# Side-chain substitutions in a minibinder against Cas4

The starting design was a helical minibinder of 69 residues, modelled against the CRISPR-associated exonuclease Cas4 from Thermonema. All structures and binding outcomes described here came from prediction rather than experiment.

Target sequence: MLYPLMHLTATHINYYYLCRRKLWLFHHGIHMEHNSDLVHAGKLVEEYSYARRSECNRQLALRARLDAHTQLLGVIDYFDPEARLIHETKKSNRKEEAHIAQMRFYQLLLKENGIEDCRGIIEYPLLRSSTEVPPLDATTEAQLRQELHTMAQMLRQAHCPPLLQTRWCRQCAYYDYCYIDEAEN

Starting binder: GDDDDEEALRFFRALFRNLPEARVVVREFLESQGIDADMWFRMSPDMREALEDVIMDYGDEFAAFLRAR

Predicted starting complex, target first:
């Protein structure tokens, strides 16, 4: 059976950690009017092709193939190639687990493009703090690849995932339902 | 409780339907929390994301703020 090529982005990782229903709705274009990830994924593919013709430390677009049916795309805020250091800036640390997962995603993209042992720093300028992320090791990489395969399989299913999660997902999911209704008009 | 959650979601929905008004409300909230609103907006690609991030990061505090207005 042939599957269409799926593109997974840093936003997909972020939503995976926040709410699986939001991830599914977002991937399938429910929020098409502004900055939808399907439109953004198309832009990233175009930007990656362009980036092979120019080198840039800011807004670095990369791609990697996860498997025959899934491609990974990412735009890194800032990359210092001499220090092998990925810089990302966030407004708050309230969802730091998702921020760390996003950093690991960028480390995987760099590794698949020949740049290994990159470390990361997540800066929270509004909090005057930062968090260091060590280079991707074999255990963490295997974990990330498994999460990406799980995500791809979930997104290929025809049915929207149920609200299985905590009160957190409940608060977020009600907001998503409002967006679905508004998008139809 | 559940009634408070439903009320908060109605407030959030109304703000998404009027992003210029949402900008004013989000600024007032961030300033009430001691957060630099100008930097918050500069770190957001657009107003929709600025509002989404307030709800995701500070949802309980924001809901309480909206009820008190």
């Amino acid at each position: 059976m042939l599957y269409p090529l799926m593109h997974l982005t840093a936003t997909h990782i972020n939503y995976y950690y926040l709410c699986r229903r939001k991830l599914w709705l977002f991937h399938h274009g429910i929020h098409m009017e502004h900055n939808s990830d399907l439109v953004h994924a198309g832009k990233l593919v175009e930007e990656y092709s362009y980036a092979r013709r120019s080198e840039c430390n800011r807004q670095l677009a990369l791609r990697a193939r996860l498997d025959a049916h899934t491609q990974l795309l990412g735009v890194i805020d800032y990359f210092d190639p001499e220090a092998r250091l990925i810089h990302e800036t966030k407004k708050s640390n309230r969802k730091e687990e998702a921020h760390i997962a996003q950093m690991r995603f960028y480390q995987l993209l760099l590794k698949e493009n020949g740049i290994e042992d990159c470390r990361g720093i997540i800066e929270y300028p509004l909090l005057r703090s930062s968090t260091e992320v060590p280079p991707l090791d074999a255990t963490t990489e295997a974990q990330l690849r498994q999460e990406l395969h799980t995500m791809a399989q979930m997104l290929r299913q025809a049915h929207c995932p149920p609200l299985l999660q905590t009160r957190w997902c409940r608060q977020c999911a009600y907001y998503d339902y409002c967006y679905i209704d508004e998008a139809e008009n | 409780g559940d009634d408070d959650d439903e009320e908060a979601l109605r407030f959030f929905r109304a703000l998404f339907r009027n992003l210029p008004e949402a900008r004013v409300v989000v600024r007032e909230f961030l300033e009430s929390q001691g957060i630099d609103a100008d930097m918050w907006f500069r770190m957001s690609p657009d107003m929709r994301e600025a509002l989404e991030d307030v709800i995701m990061d500070y949802g309980d505090e924001f809901a309480a703020f909206l009820r008190a207005r």

The binder's Ile35, Met39, Trp40 and Met43 gathered around target Leu126, while its Ser44, Asp53, Asp57, Tyr58 and Glu61 met the target loop running from Lys91 to Arg94. Binder Met56 lay against target Leu18. On helix 1, Leu9 rested on target Tyr175, and Asp2 and Asp5 paired with target Arg170.

Each candidate was made from, and compared with, the best design so far, called the working design. Below, residues belong to the binder unless marked as the target's.

## Arg13→Glu + Tyr58→Trp

Arg13, in helix 1, grazed target Glu182, and the loop residue Tyr58 lay against target Ser92 and Arg94. Together, the substitutions pushed predicted binding sharply downward. The candidate had no reliable placement on the target and was dropped. Charge reversal near an acidic residue or crowding by the larger ring could have been responsible.

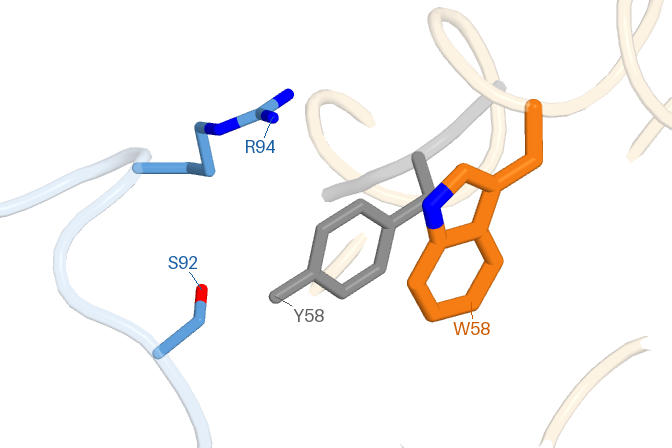
Tyr58→Trp overlaid on the earlier pose beside target Ser92 and Arg94, with the old side chain gray, the new one orange and target residues blue. Dashes in these pictures mark polar contacts in a single prediction; a bond that most other predictions lack is treated as absent in the text.

## Glu61→Tyr

Glu61, in helix 5, formed a salt bridge with target Arg94. The predicted effect of tyrosine here was much lower affinity. No convincing complex emerged, and Glu61 stayed. Losing the charge pair may have contributed, as may difficulty accommodating the ring in this design.

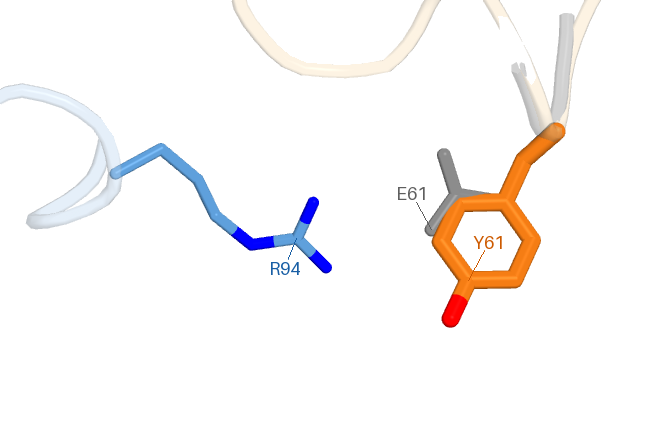
Glu61→Tyr overlaid on the earlier pose, with target Arg94.

## Leu9→Phe + Arg48→Glu

Leu9 touched target Tyr175, whereas Arg48, in helix 4, had no lasting contact. The modelled interface after these substitutions was plausibly more stable, and the candidate became the working design.

The binder shifted, bringing Phe9 against target Trp168 and Gln171. Ala8 and Phe12 also reached that tryptophan, and Asp5 paired with target Arg167. The broad phenyl ring probably suited this partly aromatic surface. Glu48 made no steady contact, but its charge might also have helped near a lysine-rich site.

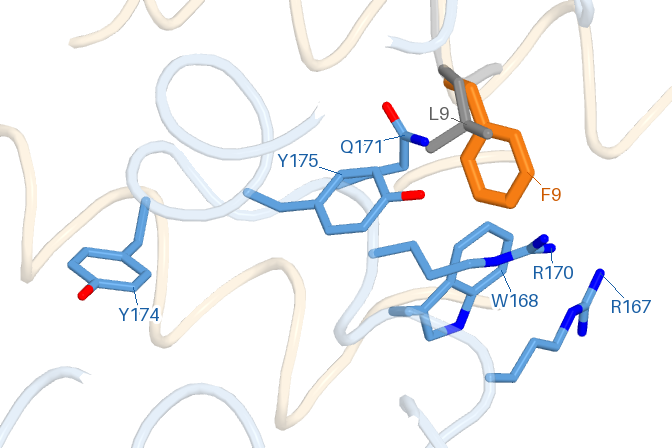
Leu9→Phe among target Arg167, Trp168, Arg170, Gln171, Tyr174 and Tyr175.

## Asp5→Gln + Trp40→Glu

Asp5 now formed a salt bridge with target Arg167, and Trp40, in helix 3, covered target Lys91 and Leu126. With both replaced, binding was expected to weaken greatly. The binder found no dependable pose, so neither substitution was kept. Glutamine removed a charge, and glutamate was probably a poor neighbour for the nonpolar leucine.

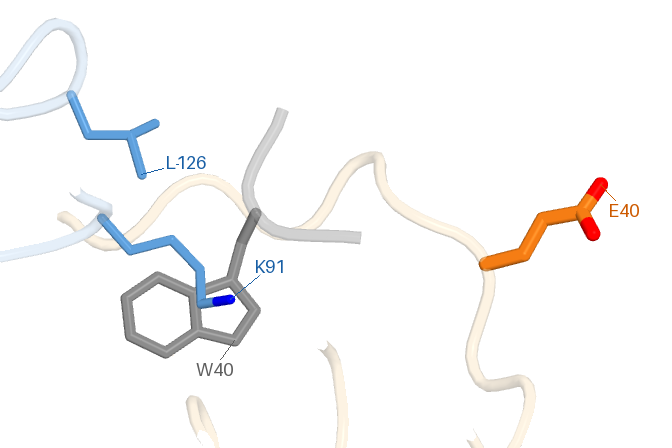
Trp40→Glu overlaid on the earlier pose, with target Lys91 and Leu126.

## Phe9→Tyr

Phe9 sat against target Trp168 and Gln171. Given tyrosine instead, the binder was predicted to hold the target less strongly, and phenylalanine was retained.

Tyr9 kept those contacts, reached target Arg170 and hydrogen-bonded to the backbone of target Arg167. Elsewhere, however, salt bridges from Glu49 to target Lys91 and from Glu52 to target Lys22 disappeared. Satisfying the hydroxyl may have drawn the binder away from better interactions: a new hydrogen bond need not be a net gain.

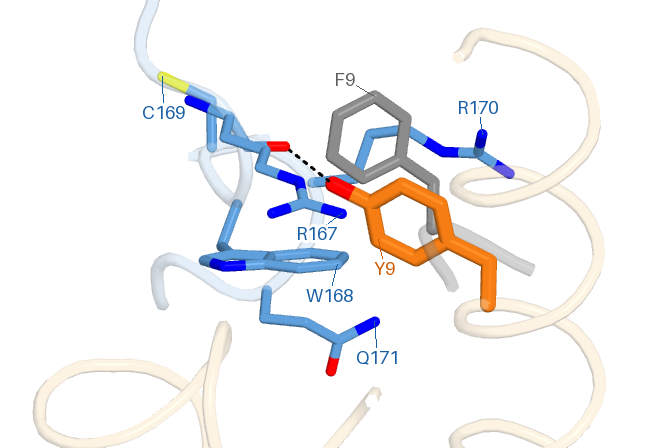
Phe9→Tyr beside the target segment from Arg167 to Gln171.

## Trp40→Phe + Glu52→Ala

Trp40 lay on target Lys91 and Leu126, while Glu52, in helix 4, paired with target Lys22 and touched target Cys172. The pair of substitutions drove computed binding steeply down. The candidate could not be placed with confidence and was set aside. A smaller ring and a missing carboxylate may have loosened separate parts of the interface at once.

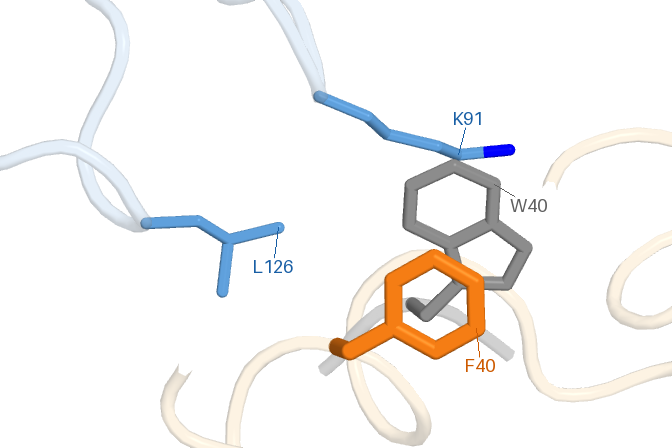
Trp40→Phe with target Lys91 and Leu126.

## Asp53→Glu + Ile55→Ala

In helix 4, Asp53 formed a salt bridge with target Lys91, and Ile55 brushed target Trp168. These substitutions raised predicted affinity and were both carried forward.

Glu53 preserved the salt bridge, and Ala55 just reached target Gln171. Arg13 gained a hydrogen bond to the backbone of target Cys172, Glu52 settled against target Ala173, and the Met56 backbone bonded to target Lys95. Helix 1 lost its contacts from Asp5 to target Arg167, Ala8 to target Trp168 and Phe9 to target Gln171. Less bulk at position 55 may have let the binder reseat, although the longer acid could also have contributed.

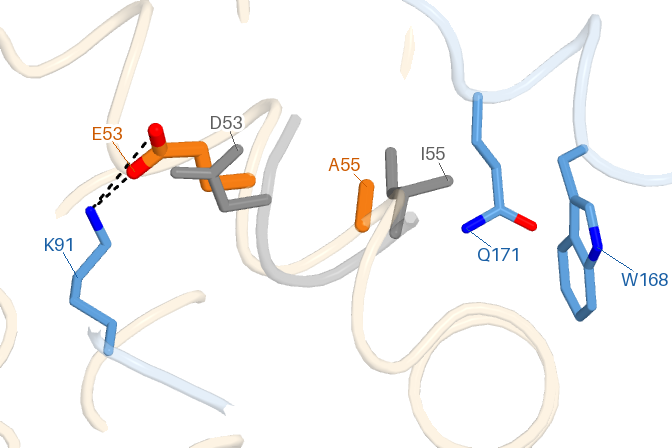
Asp53→Glu + Ile55→Ala with target Lys91, Trp168 and Gln171.

## Glu61→Trp + Ala63→Thr

In helix 5, Glu61 still paired with target Arg94, and Ala63 lightly touched target Gln171. The resulting interface was modelled as about as stable as before, leaving the working design unchanged.

Neither new side chain engaged the target steadily. Arg13 gained contact with target Tyr175, among other rearrangements, while backbone hydrogen bonds from Met56 and Asp57 were lost. The Glu61 salt bridge was apparently dispensable in this setting, so its loss alone is an incomplete explanation for the earlier tyrosine result.

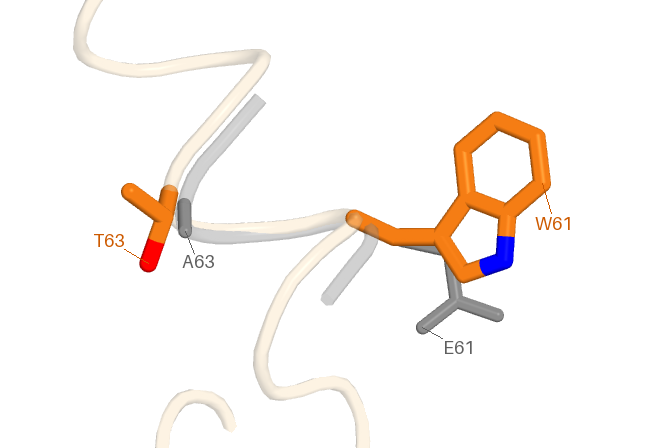
Glu61→Trp + Ala63→Thr, with the old binder overlaid on the new pose and no target residue close enough to draw.

## Met39→Ala + Met43→Gln

Both methionines, in helix 3, rested on target Pro125 and Leu126, and Met43 also spanned target Thr89, Lys90 and Lys91. Replacing them was predicted to weaken binding, and the candidate was discarded.

Ala39 fell out of contact. Gln43 retained only target Lys91, touching it and making a backbone hydrogen bond. The likely cost was the loss of flexible, nonpolar cover over the proline and leucine.

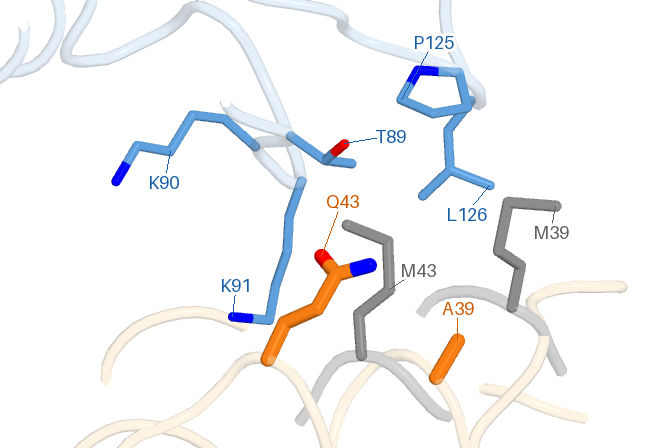
Met39→Ala + Met43→Gln with target Thr89, Lys90, Lys91, Pro125 and Leu126.

## Ser44→Gln + Asp57→His

The loop residue Ser44 hydrogen-bonded to target Lys91. Asp57, in helix 4, hydrogen-bonded to target Ser92, engaged target Arg94 through a backbone bond and paired with target Lys95. The edited binder was expected to bind far less strongly. Its pose was uncertain, and both original residues stayed. Histidine probably could not replace a compact anion against this basic loop, though the longer glutamine may also have interfered.

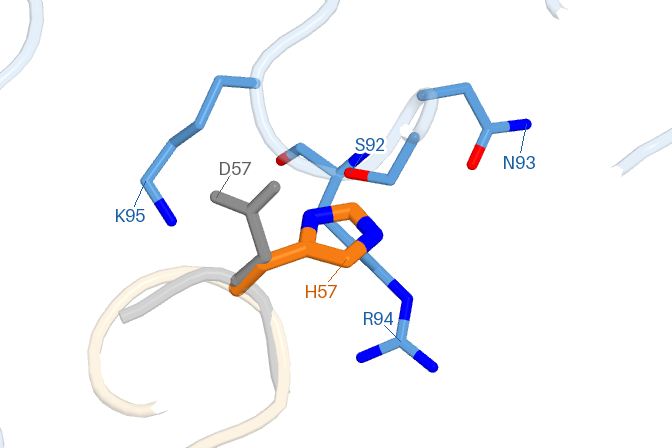
Asp57→His overlaid on the earlier pose, with target Ser92, Asn93, Arg94 and Lys95.

## Phe9→Asp + Trp40→Phe

Phe9 by now lay on target Arg170 and Tyr175, and Trp40 remained on target Lys91 and Leu126. This combination sent predicted binding far downward. No credible complex formed, and it was not adopted. Aspartate gave up the aromatic surface at position 9. Phe40 had now appeared in two candidates that lost their pose, which cast suspicion on it without isolating its effect.

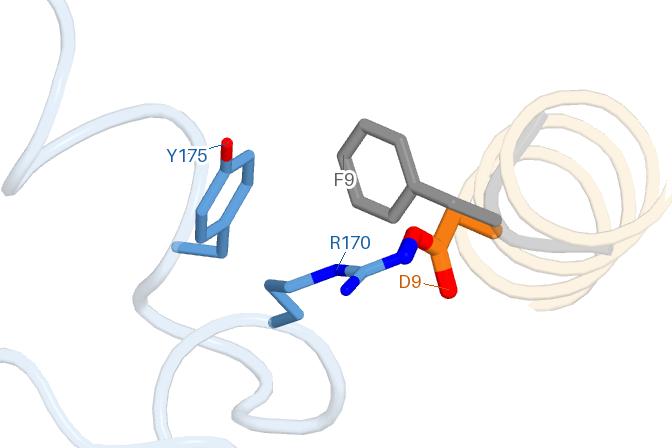
Phe9→Asp with target Arg170 and Tyr175.

## Phe16→Tyr + Pro45→Arg + Glu53→Asp

Phe16, in helix 1, touched target Ala173, and the loop residue Pro45 had no regular partner. Glu53, here returned to its original aspartate, paired with target Lys91. The computed effect was higher affinity, making this the working design.

Tyr16 hydrogen-bonded to the backbone of target Gln171 and touched target Cys172 and Ala173. Asp53 kept the salt bridge, and Arg45 stayed clear of the target. The pose shifted: Arg13 came against target Arg170 and Tyr175, while Arg13 and Glu52 lost hydrogen bonds to the target backbone. The new hydroxyl was a plausible source of the gain, but it was never tested alone.

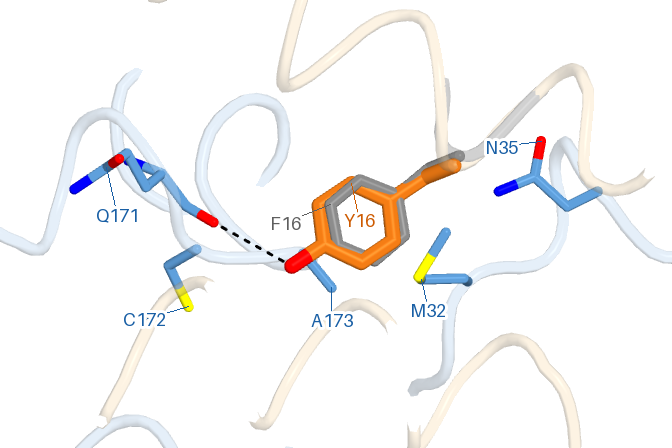
Phe16→Tyr, with the old binder overlaid on the new pose, near target Met32, Asn35, Gln171, Cys172 and Ala173.

## Val54→Ala

Val54, in helix 4, had no persistent contact with the target. With alanine there, the predicted interface was more stable, and the substitution was kept.

Ala54 made no contact either, but helix 1 rearranged. Phe9 moved from target Gln171 to Tyr175, and Arg13 regained its bond to the backbone of target Cys172 and replaced Arg17 as the partner of target Asp176. The effect was presumably indirect, perhaps arising from alanine's preference for helices or from altered packing within the binder.

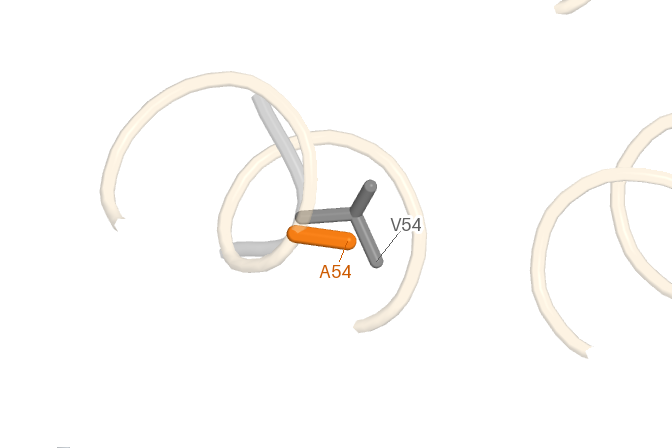
Val54→Ala, with no target residue near enough to draw.

## Glu52→Asp + Phe62→Ala

Glu52 paired with target Lys22 and hydrogen-bonded to the backbone of target Ala173. Phe62, in helix 5, only skimmed target Gln171. Once these substitutions were introduced, modelled binding weakened greatly, and they were rejected.

Asp52 reproduced the glutamate's contacts, Ala62 had none, and Gly59 lost its backbone hydrogen bond to target Gln171. These modest changes hardly explained so large a decline. Phe62 may have supported the binder's own fold.

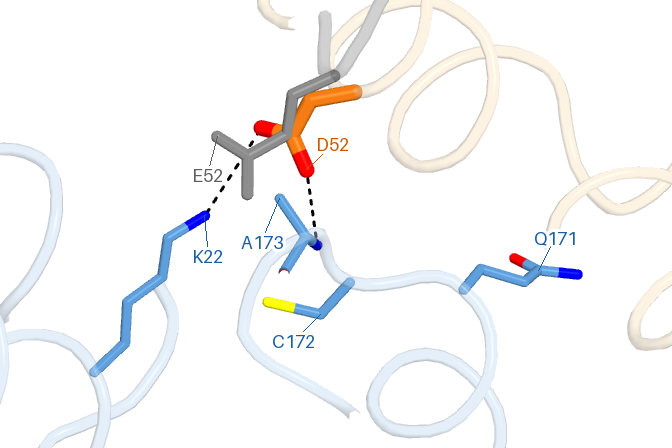
Glu52→Asp with target Lys22, Gln171, Cys172 and Ala173.

## Gly59→Ser

Gly59, in helix 5, made a backbone hydrogen bond to target Gln171. With serine, the binder was predicted to bind about as strongly, and glycine was left in place. Ser59 only grazed target Trp168 and Gln171, while Ala55 gained packing against the glutamine, perhaps offsetting the lost bond.

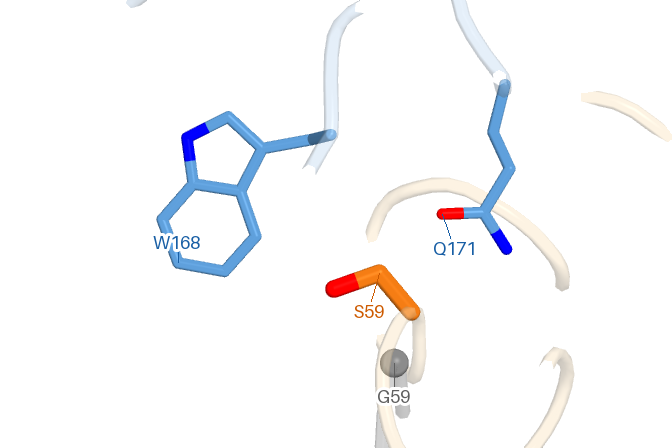
Gly59→Ser with target Trp168 and Gln171.

## Phe9→Leu + Asp57→Leu

Phe9 rested on target Arg170 and Tyr175, and Asp57 held target Ser92, Arg94 and Lys95. The two leucines pushed expected binding strongly downward. The candidate lacked a trustworthy pose and was abandoned. Because the starting design had docked with Leu9, the likelier cause was Leu57, which could offer neither charge nor side-chain hydrogen bonds to the polar loop.

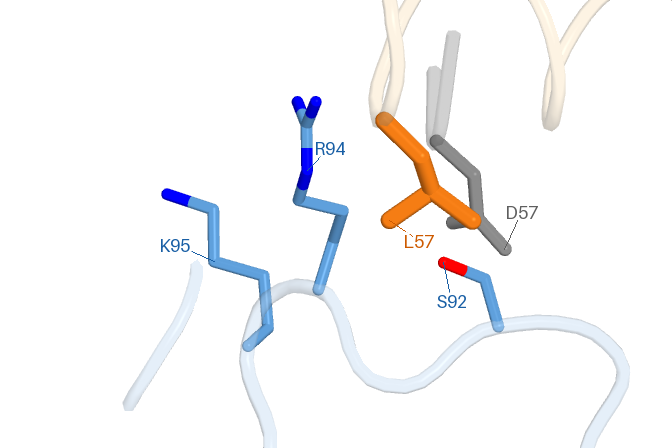
Asp57→Leu with target Ser92, Arg94 and Lys95.

## What the predictions favor for this target

The best design overall was the one obtained with Val54→Ala. It carried Leu9→Phe + Phe16→Tyr + Pro45→Arg + Arg48→Glu + Val54→Ala + Ile55→Ala, had a confidently modelled interface and was predicted to bind far better than the start.

Final binder: GDDDDEEAFRFFRALYRNLPEARVVVREFLESQGIDADMWFRMSRDMEEALEDAAMDYGDEFAAFLRAR

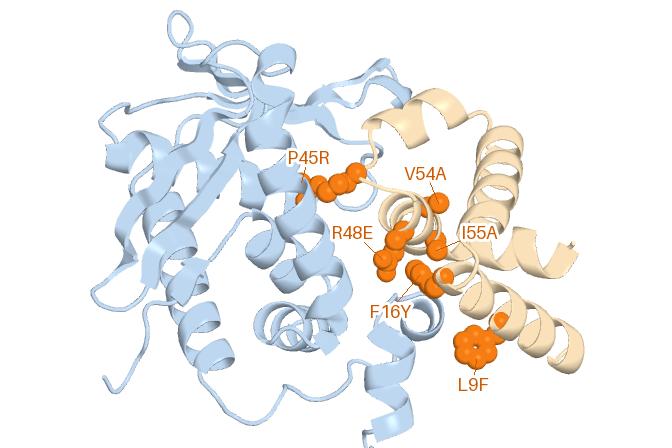
The final complex, with the target pale blue, the binder pale orange and side chains that differ from the start shown as orange spheres.

The predictions favored large nonpolar side chains over target Pro125 and Leu126, supplied by Ile35, Met39, Trp40 and Met43, with Met56 covering target Leu18. Around the target's basic loop they favored acids and small polar groups: Ser44, Glu49 and either acid at position 53 for target Lys91, and Asp57 for target Ser92 and Lys95. An acid at position 52 served target Lys22.

Along the target stretch from Arg170 to Asp176, the preferred arrangement had Phe9 for packing, Arg13 for a salt bridge and backbone hydrogen bonds, and Tyr16 for a further backbone bond. Alanine suited positions 54 and 55, and position 59 accepted glycine or serine.

The predictions argued against tyrosine at position 9 and, in the starting design, at 61. They also discouraged shrinking the helix 3 cluster or making it polar, removing the charge of Asp57, and trimming Phe62, although those warnings rested on paired substitutions whose separate effects remained unknown.